The chemical problem at this site is one of contrasts. A binder must satisfy a cluster of acidic side chains, settle against a greasy patch beside them, and still accommodate nearby arginines whose charge is opposite to that of the acids. The target is a bacterial cyclic-phosphate processing Receiver domain-containing protein, and the binder is an antibody Fv. Every structure and outcome described here was computed, not measured. Residues are numbered sequentially along each chain.

Target sequence: MKIFLDDERVPPKDWTLVRWPNEAIELLKTEKVSIISLDHDLGNDEKGTGYDVILWIEEAVATTNYDPPQILVHSANTSARQKMQAGILNINRLLKLRA

Starting design, heavy and light chains: VH: QVQLQESGPGLVKPSETLSLTCTVSGGSISSSNYDWGWIRQPPGKGLEWIGSIDHSGSTLYNPSLKSRVTISVDTSKNQFSLKMNSMTAADTAVYYCARLALDYRGGRPGKGILFFDYWGQGTLVTVSS VL: QSALTQPPSVSGAPGQRVAISCTGSSANIGFGEPVHWYQQLPRTAPKLLIYGSNKRPSGVPDRFSGSQSGTSASLVITGLQPEDEADYFCQSEDVSINADVFGTGTKVTVL

Modelled complex:
Amino acid sequence: MKIFLDDERVPPKDWTLVRWPNEAIELLKTEKVSIISLDHDLGNDEKGTGYDVILWIEEAVATTNYDPPQILVHSANTSARQKMQAGILNINRLLKLRA
Amino acid sequence: QVQLQESGPGLVKPSETLSLTCTVSGGSISSSNYDWGWIRQPPGKGLEWIGSIDHSGSTLYNPSLKSRVTISVDTSKNQFSLKMNSMTAADTAVYYCARLALDYRGGRPGKGILFFDYWGQGTLVTVSS
Amino acid sequence: QSALTQPPSVSGAPGQRVAISCTGSSANIGFGEPVHWYQQLPRTAPKLLIYGSNKRPSGVPDRFSGSQSGTSASLVITGLQPEDEADYFCQSEDVSINADVFGTGTKVTVL
Repeated sequence: MKIFLDDERVPPKDWTLVRWPNEAIELLKTEKVSIISLDHDLGNDEKGTGYDVILWIEEAVATTNYDPPQILVHSANTSARQKMQAGILNINRLLKLRA
Repeated sequence: QVQLQESGPGLVKPSETLSLTCTVSGGSISSSNYDWGWIRQPPGKGLEWIGSIDHSGSTLYNPSLKSRVTISVDTSKNQFSLKMNSMTAADTAVYYCARLALDYRGGRPGKGILFFDYWGQGTLVTVSS
Repeated sequence: QSALTQPPSVSGAPGQRVAISCTGSSANIGFGEPVHWYQQLPRTAPKLLIYGSNKRPSGVPDRFSGSQSGTSASLVITGLQPEDEADYFCQSEDVSINADVFGTGTKVTVL
């Protein structure tokens, strides 16, 4: 399963559109997601951003044997792209420490 | 009309650090509508993105160059800068600064399309002993 | 490959139509990332020509148009003029490396 978290864009062919972080997290818990692509700004920060998904994955990897999907970022916002990429690199570091 | 002008040395010795400054006139570097970037072009070759910086000082870098590149902003001088360590002959190029404009068509800041709408004239940097 | 692929050169007589392809991958153009085009006249800086795949900034003639489909984009110049002789570069974002990538460049020659 390929997941595209966004509030405005049409997902790429064969990707599943997901609107909110909690919906993405519920699918990630199934461990059937191979790739997820995240936009940061989803239109209501009180319902979360794409960064909340990265934080959830980081916690799952740090505290369990969770096997995360490949994580991509598709935000136009330079600040969000930087922050999310840093989170992805930290997840990869945690995975290497388990090995 | 916004204008960008690169300044810095045209000659750098191998292993030394390149330092370039882009001076922005006719617009504000602090505007949330724009990011700022550095691009280079080796003689007779194509364009390579080096990195970008936004109004808050957040940066993104080309992964192939990230270990040697620092981009910074000085809002008091309306300038942004490039530092590139450990220069070699392969780094000889024309260096451009450019503005990244945002078109978000009724969306929010942080949504939309970024593209390089205004470029500086470029400055040739030669790496030679 | 980390660059977008363009033909090295295309040519046409004045008044003719030329097309420049820009071929990427599923991580950039094929992911739905917009494509921008830049014109570089000899010994000058690049200039924005097309943004958002098909939008012209103010001052760009309507004989320049862009499109995007699948993993490729195209720049079309109709009514080719002598002043269109330049290098043309496409550009998009690559989500797999979180970076901006340029095309290899196309020299347009007016015969």

In the starting model, heavy R108 and K111 faced the target's acids, including D7 and D41. Heavy D35 hydrogen-bonded to T78, and light F31 lay against F4, P12, W15, S37 and H74. This design was the first incumbent.

The first step combined the heavy mutations T59L and L60Y with light G32W and S96Y. Heavy L60 had packed on T78, R81 and Q82, while the other three made only slight contacts, with Q82, R9 and L72 respectively. The predicted verdict on the set was greatly reduced binding, and the incumbent stayed. The model could not place this variant reliably, so no new contacts can be read. The added bulk may have been hard to fit, but no single mutation can be blamed.

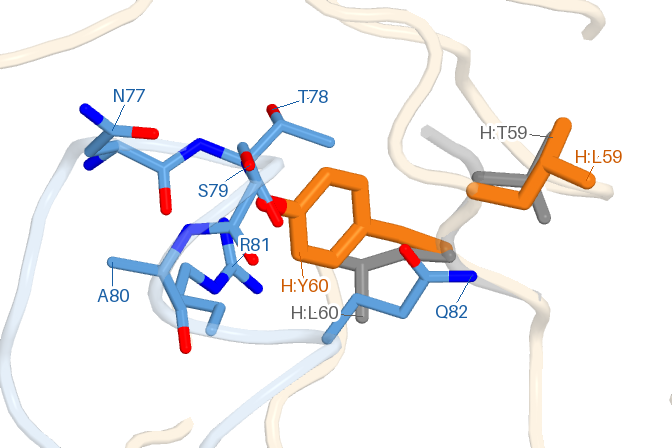
Heavy L60Y and T59L, with the old side chains in gray, the new ones in orange and target residues including T78, R81 and Q82 in blue; the variant is laid onto the earlier design's pose. Only one of the repeated predictions is pictured each time, with dashes for its possible hydrogen bonds; a bond that most other predictions lack is treated as absent in the text.

Step two paired heavy P109R with light N98T. P109 had just touched D41, and N98 had hydrogen-bonded to R81. Provided both mutations were present, the binder's hold on the target was expected to loosen, so the incumbent stayed. R109 found no lasting partner, while T98 packed on R81 and Q85 without the hydrogen bond. Losing that polar contact may have contributed.

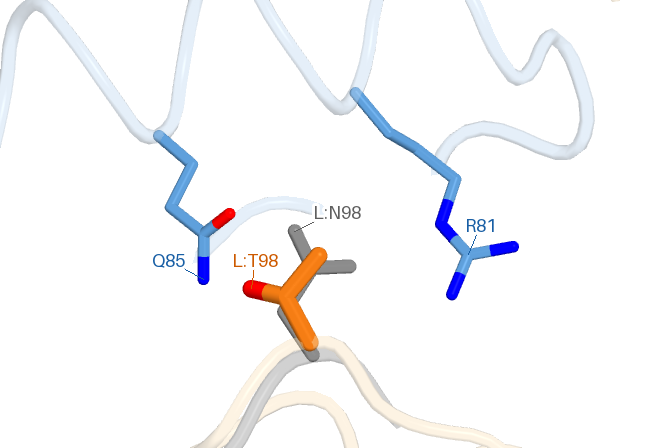
Light N98T beside target R81 and Q85.

Step three kept heavy P109R and added light E93S, V95I and N98E. In the incumbent, E93 formed a salt bridge with R81, V95 packed on H74, and N98 and P109 made the contacts just described. Modelled on the target, this variant associated far less readily than the incumbent, which was retained. Its pose was too uncertain to interpret, so the contacts don't explain the result.

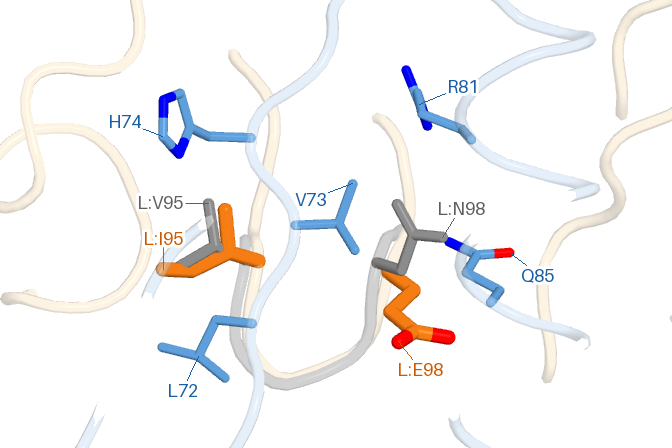
Light V95I and N98E near target H74, R81 and Q85.

Step four brought together heavy G110S and L114N with light G32I and E93Q. G110 had brushed S75, A76 and N77, L114 had packed on A76, G32 had grazed R9, and E93 had bridged to R81. Introducing the four was predicted to raise affinity for the target, and the variant became the new incumbent. The S110 side chain hydrogen-bonded to the backbone of D41, and its backbone paired with that of A76. I32 packed on F4 and R9. Q93 gave up the salt bridge but hydrogen-bonded to the backbone of S75 and packed on R81, while N114 touched its neighbors only lightly. The new polar and nonpolar contacts plausibly helped together; their shares are unknown.

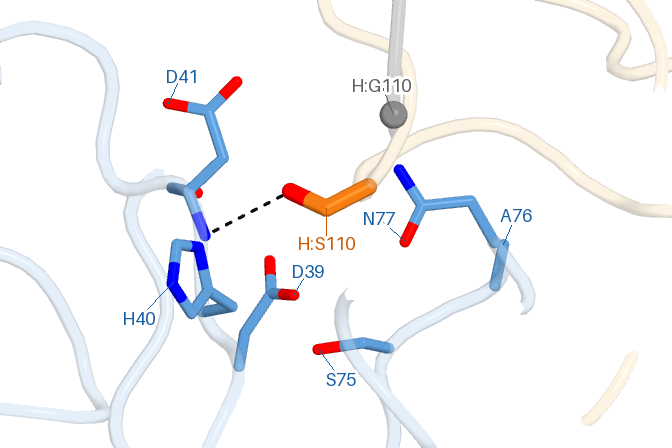
Heavy G110S near target D41, S75, A76 and N77.

Step five tested light E33M alone. E33 had lost its earlier salt bridge with R9 in the previous step and now barely met H74. Set against the incumbent, the M33 variant was a stronger predicted binder, and it took over. M33 packed on H74, which suggests that a nonpolar side chain suited this spot better than a charge without a partner.

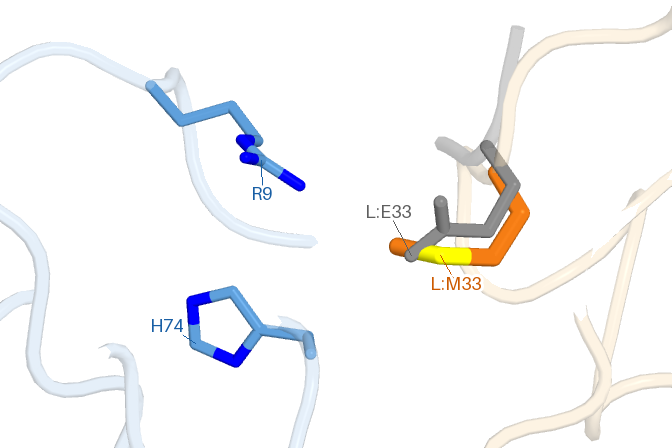
Light E33M beside target R9 and H74.

Step six was another single mutation, heavy D35G. D35 had hydrogen-bonded to both the side chain and backbone of T78 and packed on it. Given D35G, the model expected binding to be greatly diminished, and the incumbent stayed. G35 made no lasting contact. Glycine has no side chain with which to replace those interactions, the likeliest reason for the loss.

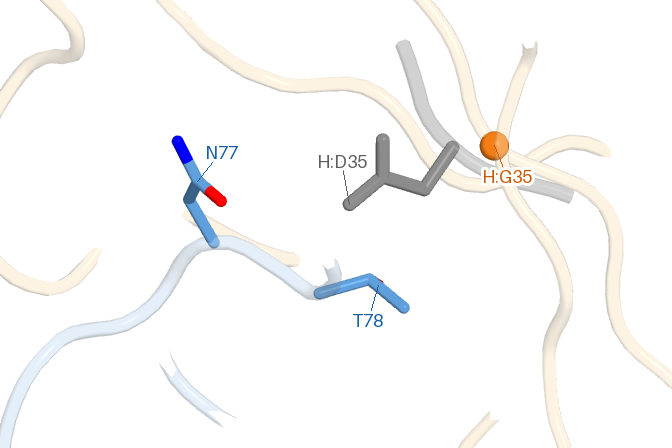
Heavy D35G beside target N77 and T78.

Step seven was heavy T59I. T59 had made only glancing contact with T78 and Q82. The computed verdict was essentially unchanged binding, and the incumbent was kept. I59 touched the same two residues just as lightly, consistent with a position that carried little of the interface.

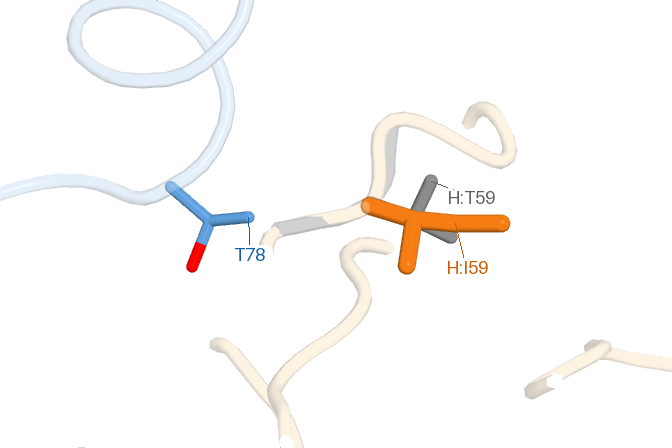
Heavy T59I beside target T78.

Step eight joined heavy L102E and G112P. L102 had packed on N77, while G112 had skimmed R9 and A76. With both mutations present, the binder's hold was predicted to loosen, so the incumbent stayed. E102 only grazed N77, and P112 touched A76 alone. The lost packing at 102 may have mattered, though the pair was not separated.

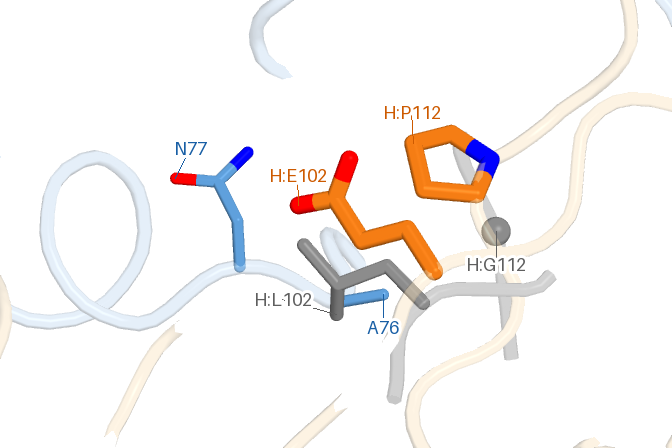
Heavy L102E and G112P near target A76 and N77.

Step nine changed heavy L102 again, this time to tyrosine, together with S110K. L102 still packed on N77; S110 hydrogen-bonded to D41, packed on it and paired backbone to backbone with A76. The modelled variant associated more readily with the target than the incumbent did, and it replaced it. Y102 packed on both A76 and N77. K110 packed on N77 and hydrogen-bonded to it through its own backbone. The broader aromatic surface at 102 may have helped, but the two mutations share the credit.

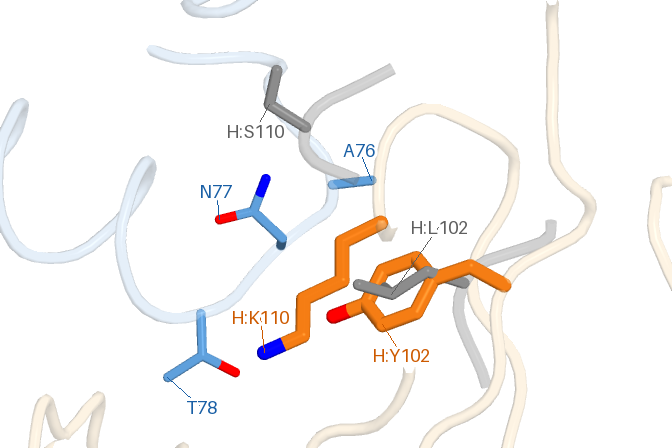
Heavy S110K and L102Y near target A76, N77 and T78, with the old binder laid onto the new pose.

Step ten combined heavy D35T, L60I and Y102N with light V95K. D35 had held T78, L60 had packed on R81, Y102 on A76 and N77, and V95 on H74. Introducing the set was predicted to lower affinity greatly, leaving the incumbent in place. The variant's pose was unreliable, so the cause cannot be traced to any one mutation.

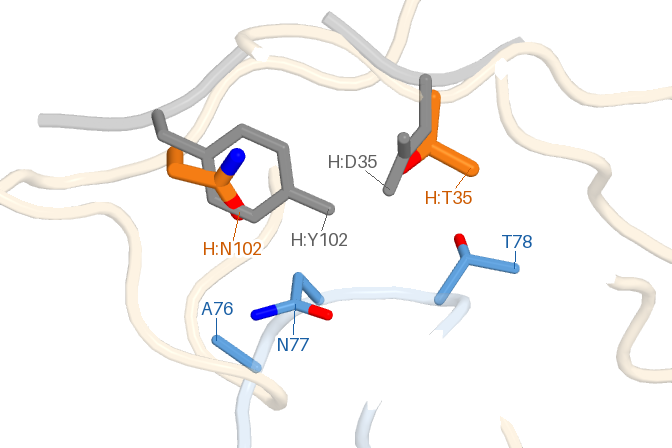
Heavy D35T and Y102N near target A76, N77 and T78, with the variant laid onto the earlier design's pose.

Step eleven altered the light chain with F31Y and V95I. F31 had packed on F4, P12, W15 and S37, and V95 on H74. Against the incumbent, the variant was a far weaker predicted binder and was set aside. Y31 hydrogen-bonded to S37 and packed on W15 and L72, but no longer on F4 or P12; I95 kept H74 and added L72. The added hydroxyl may have fitted the greasy patch poorly.

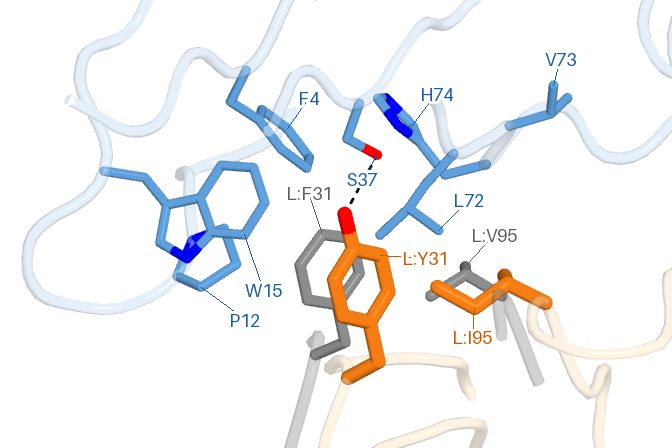
Light F31Y and V95I near target F4, P12, W15, S37 and H74.

Step twelve joined heavy D35N, L60P and R108L with light S96G. D35 had held T78 and L60 had packed on R81. R108 had packed on D41 and G43 and bridged to D41 and D45, while S96 had just touched L72. Given these mutations, the model expected far poorer binding, and the incumbent stayed. No dependable pose emerged, but leucine cannot replace arginine's positive charge, one possible contributor.

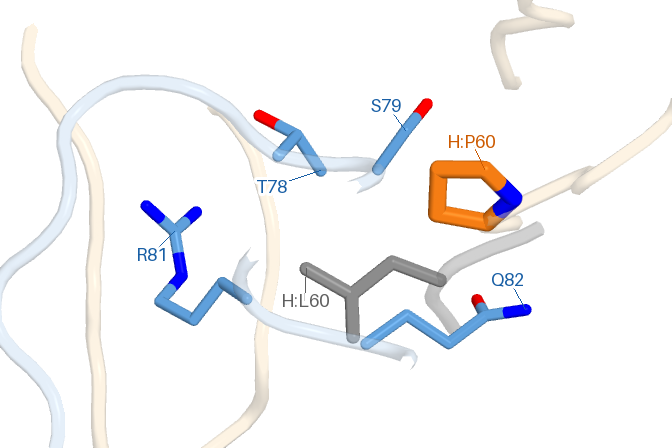
Heavy L60P near target T78, S79, R81 and Q82.

Step thirteen comprised heavy S52R, R105K and R108F with light V95T. S52 had grazed T78, R105 had bridged to E8 and packed on it, R108 had faced D41 and D45, and V95 had packed on H74. The predicted verdict was greatly reduced binding; the incumbent remained. F108 made no lasting contact, and K105 kept only the packing on E8. R52 hydrogen-bonded to T78 and the backbone of A76 but sat near the like-charged R81, while T95 still packed on H74. Weaker charge pairing with the acids is a likely part of the loss.

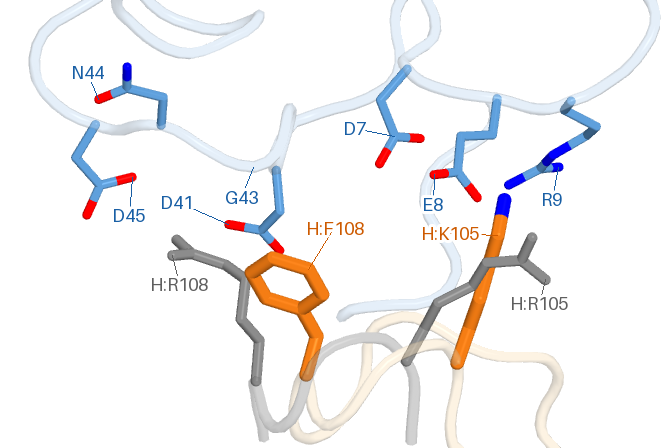
Heavy R105K and R108F near target E8, D41, G43 and D45.

Step fourteen paired heavy D54H with light N98Y. D54 had brushed T78 and S79; N98 had hydrogen-bonded to R81, its backbone and Q85. With both present, the binder's hold was predicted to loosen greatly, and the incumbent stayed. H54 still grazed T78. Y98 packed on Q85 and reached the backbone of I71, but lost the hydrogen bonds to R81, which may have cost binding.

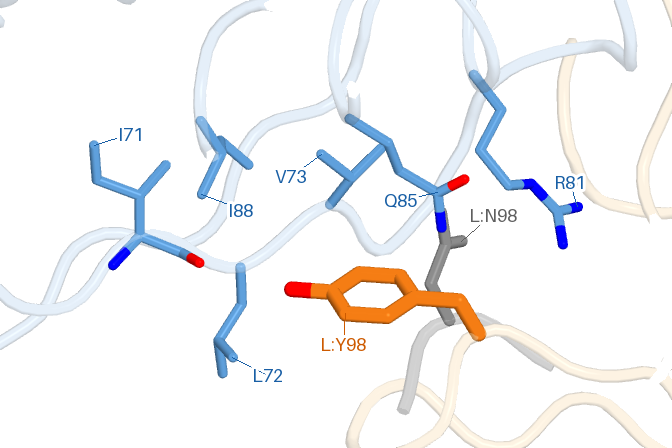
Light N98Y near target I71, R81 and Q85.

Step fifteen combined heavy N114F with light F31R. N114 had packed on A76 and hydrogen-bonded to its backbone, while F31 had occupied the greasy patch. The modelled variant associated far less readily than the incumbent, which was kept. Its placement was unreliable, though a positive charge would be expected to suit F31's nonpolar surroundings poorly.

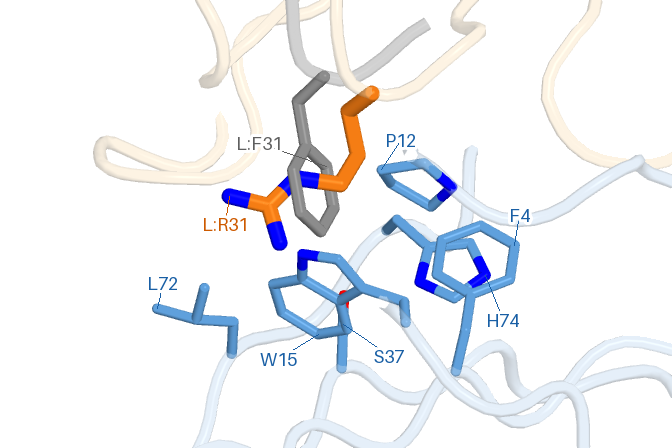
Light F31R near target F4, P12, W15 and S37.

Step sixteen joined heavy L60I, L100S and K111Y with light F31L. L60 had packed on R81, and L100 had brushed T78. K111 had bridged to D7 and D39, packed on D41 and hydrogen-bonded to its backbone; F31 had kept its four partners. Introducing the set was predicted to lower affinity greatly, so the incumbent stayed. Y111 and S100 made no lasting contact, I60 packed on T78 and R81, and L31 kept F4, P12 and W15 but not S37. Losing lysine's charge among the acids is a plausible contributor.

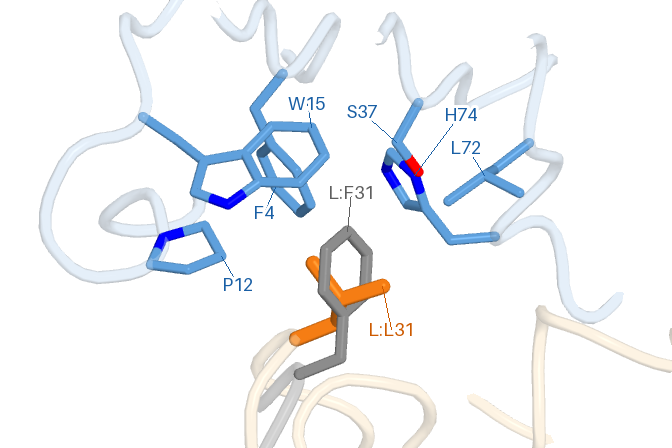
Light F31L near target F4, P12, W15 and S37.

Step seventeen combined heavy D35E with light I32G, Q93S and N98A. D35 had held T78, I32 had packed on F4, R9, P11 and P12, Q93 had met S75 and R81, and N98 had met R81 and Q85. Against the incumbent, this was a far weaker predicted binder, and it was not carried forward. E35 kept its hydrogen bonds to T78 but not the packing; G32 and S93 made no lasting contact, and A98 only grazed Q85. The binder also shifted on the target. The smaller light-chain residues probably gave up useful contacts, but the effects cannot be separated.

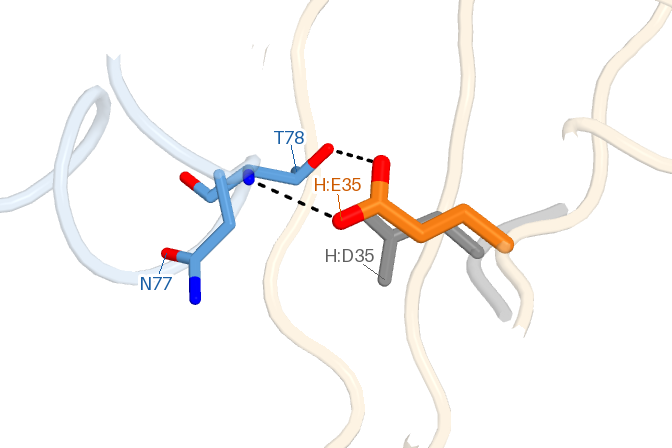
Heavy D35E beside target N77 and T78.

Step eighteen paired heavy S52N with light D100Y. S52 had grazed T78, and D100 had formed a salt bridge with R81. Given the pair, the model expected greatly diminished binding, and the incumbent stayed. N52 gained a hydrogen bond to T78, yet D35 lost part of its own hold there. Y100 still hydrogen-bonded to R81 but, being uncharged, could not keep the salt bridge, a possible reason for the loss.

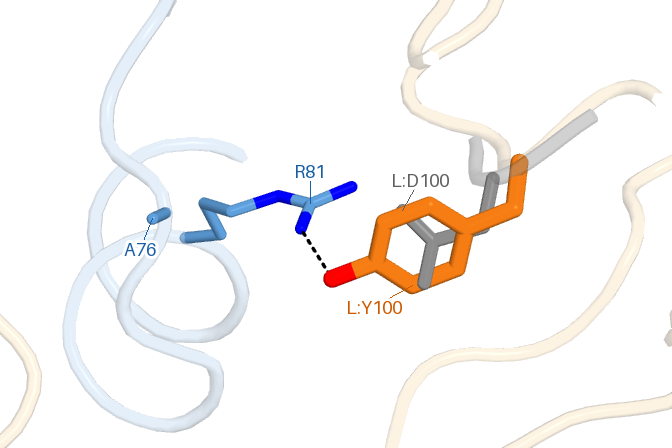
Light D100Y near target A76 and R81.

The step-nine variant was therefore the overall best, and it was predicted to bind far better than the starting design.

Final design, heavy and light chains: VH: QVQLQESGPGLVKPSETLSLTCTVSGGSISSSNYDWGWIRQPPGKGLEWIGSIDHSGSTLYNPSLKSRVTISVDTSKNQFSLKMNSMTAADTAVYYCARLAYDYRGGRPKKGINFFDYWGQGTLVTVSS VL: QSALTQPPSVSGAPGQRVAISCTGSSANIGFIMPVHWYQQLPRTAPKLLIYGSNKRPSGVPDRFSGSQSGTSASLVITGLQPEDEADYFCQSQDVSINADVFGTGTKVTVL

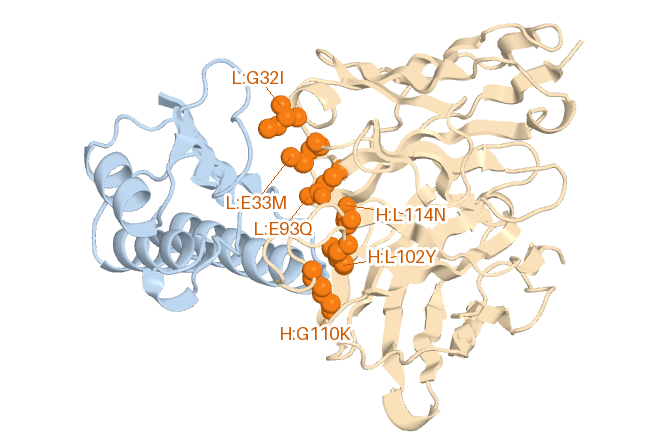
The whole final complex, with the target in pale blue, the binder in pale orange and the side chains that differ from the start as orange spheres.

Taken together, the predictions favored a binder that matched each part of this surface with its own chemistry. Toward target D7, E8, D39, D41 and D45, they favored positive charge at heavy R105, R108 and K111; variants that removed it at 108 or 111 fared far worse, though always alongside other mutations. Toward T78, they favored heavy D35. Its loss to glycine was costly on its own, and threonine, asparagine and glutamate failed in company.

Around A76 and N77, an aromatic residue at heavy 102 was favored, with K110 and N114 nearby, though these gains came in groups. Against F4, P12 and W15, the predictions favored phenylalanine at light 31, supported by nonpolar I32, while M33 earned its place against H74 by itself. Near R81, they favored light Q93, N98 and D100, which offered polar contacts or a negative charge; no replacement at 98 or 100 did better, again only in combinations.

What to avoid, on this evidence, is stripping charge from the residues facing the acids, placing charge in the greasy patch, or trading away D35. Heavy T59 appeared more forgiving, since isoleucine there changed little.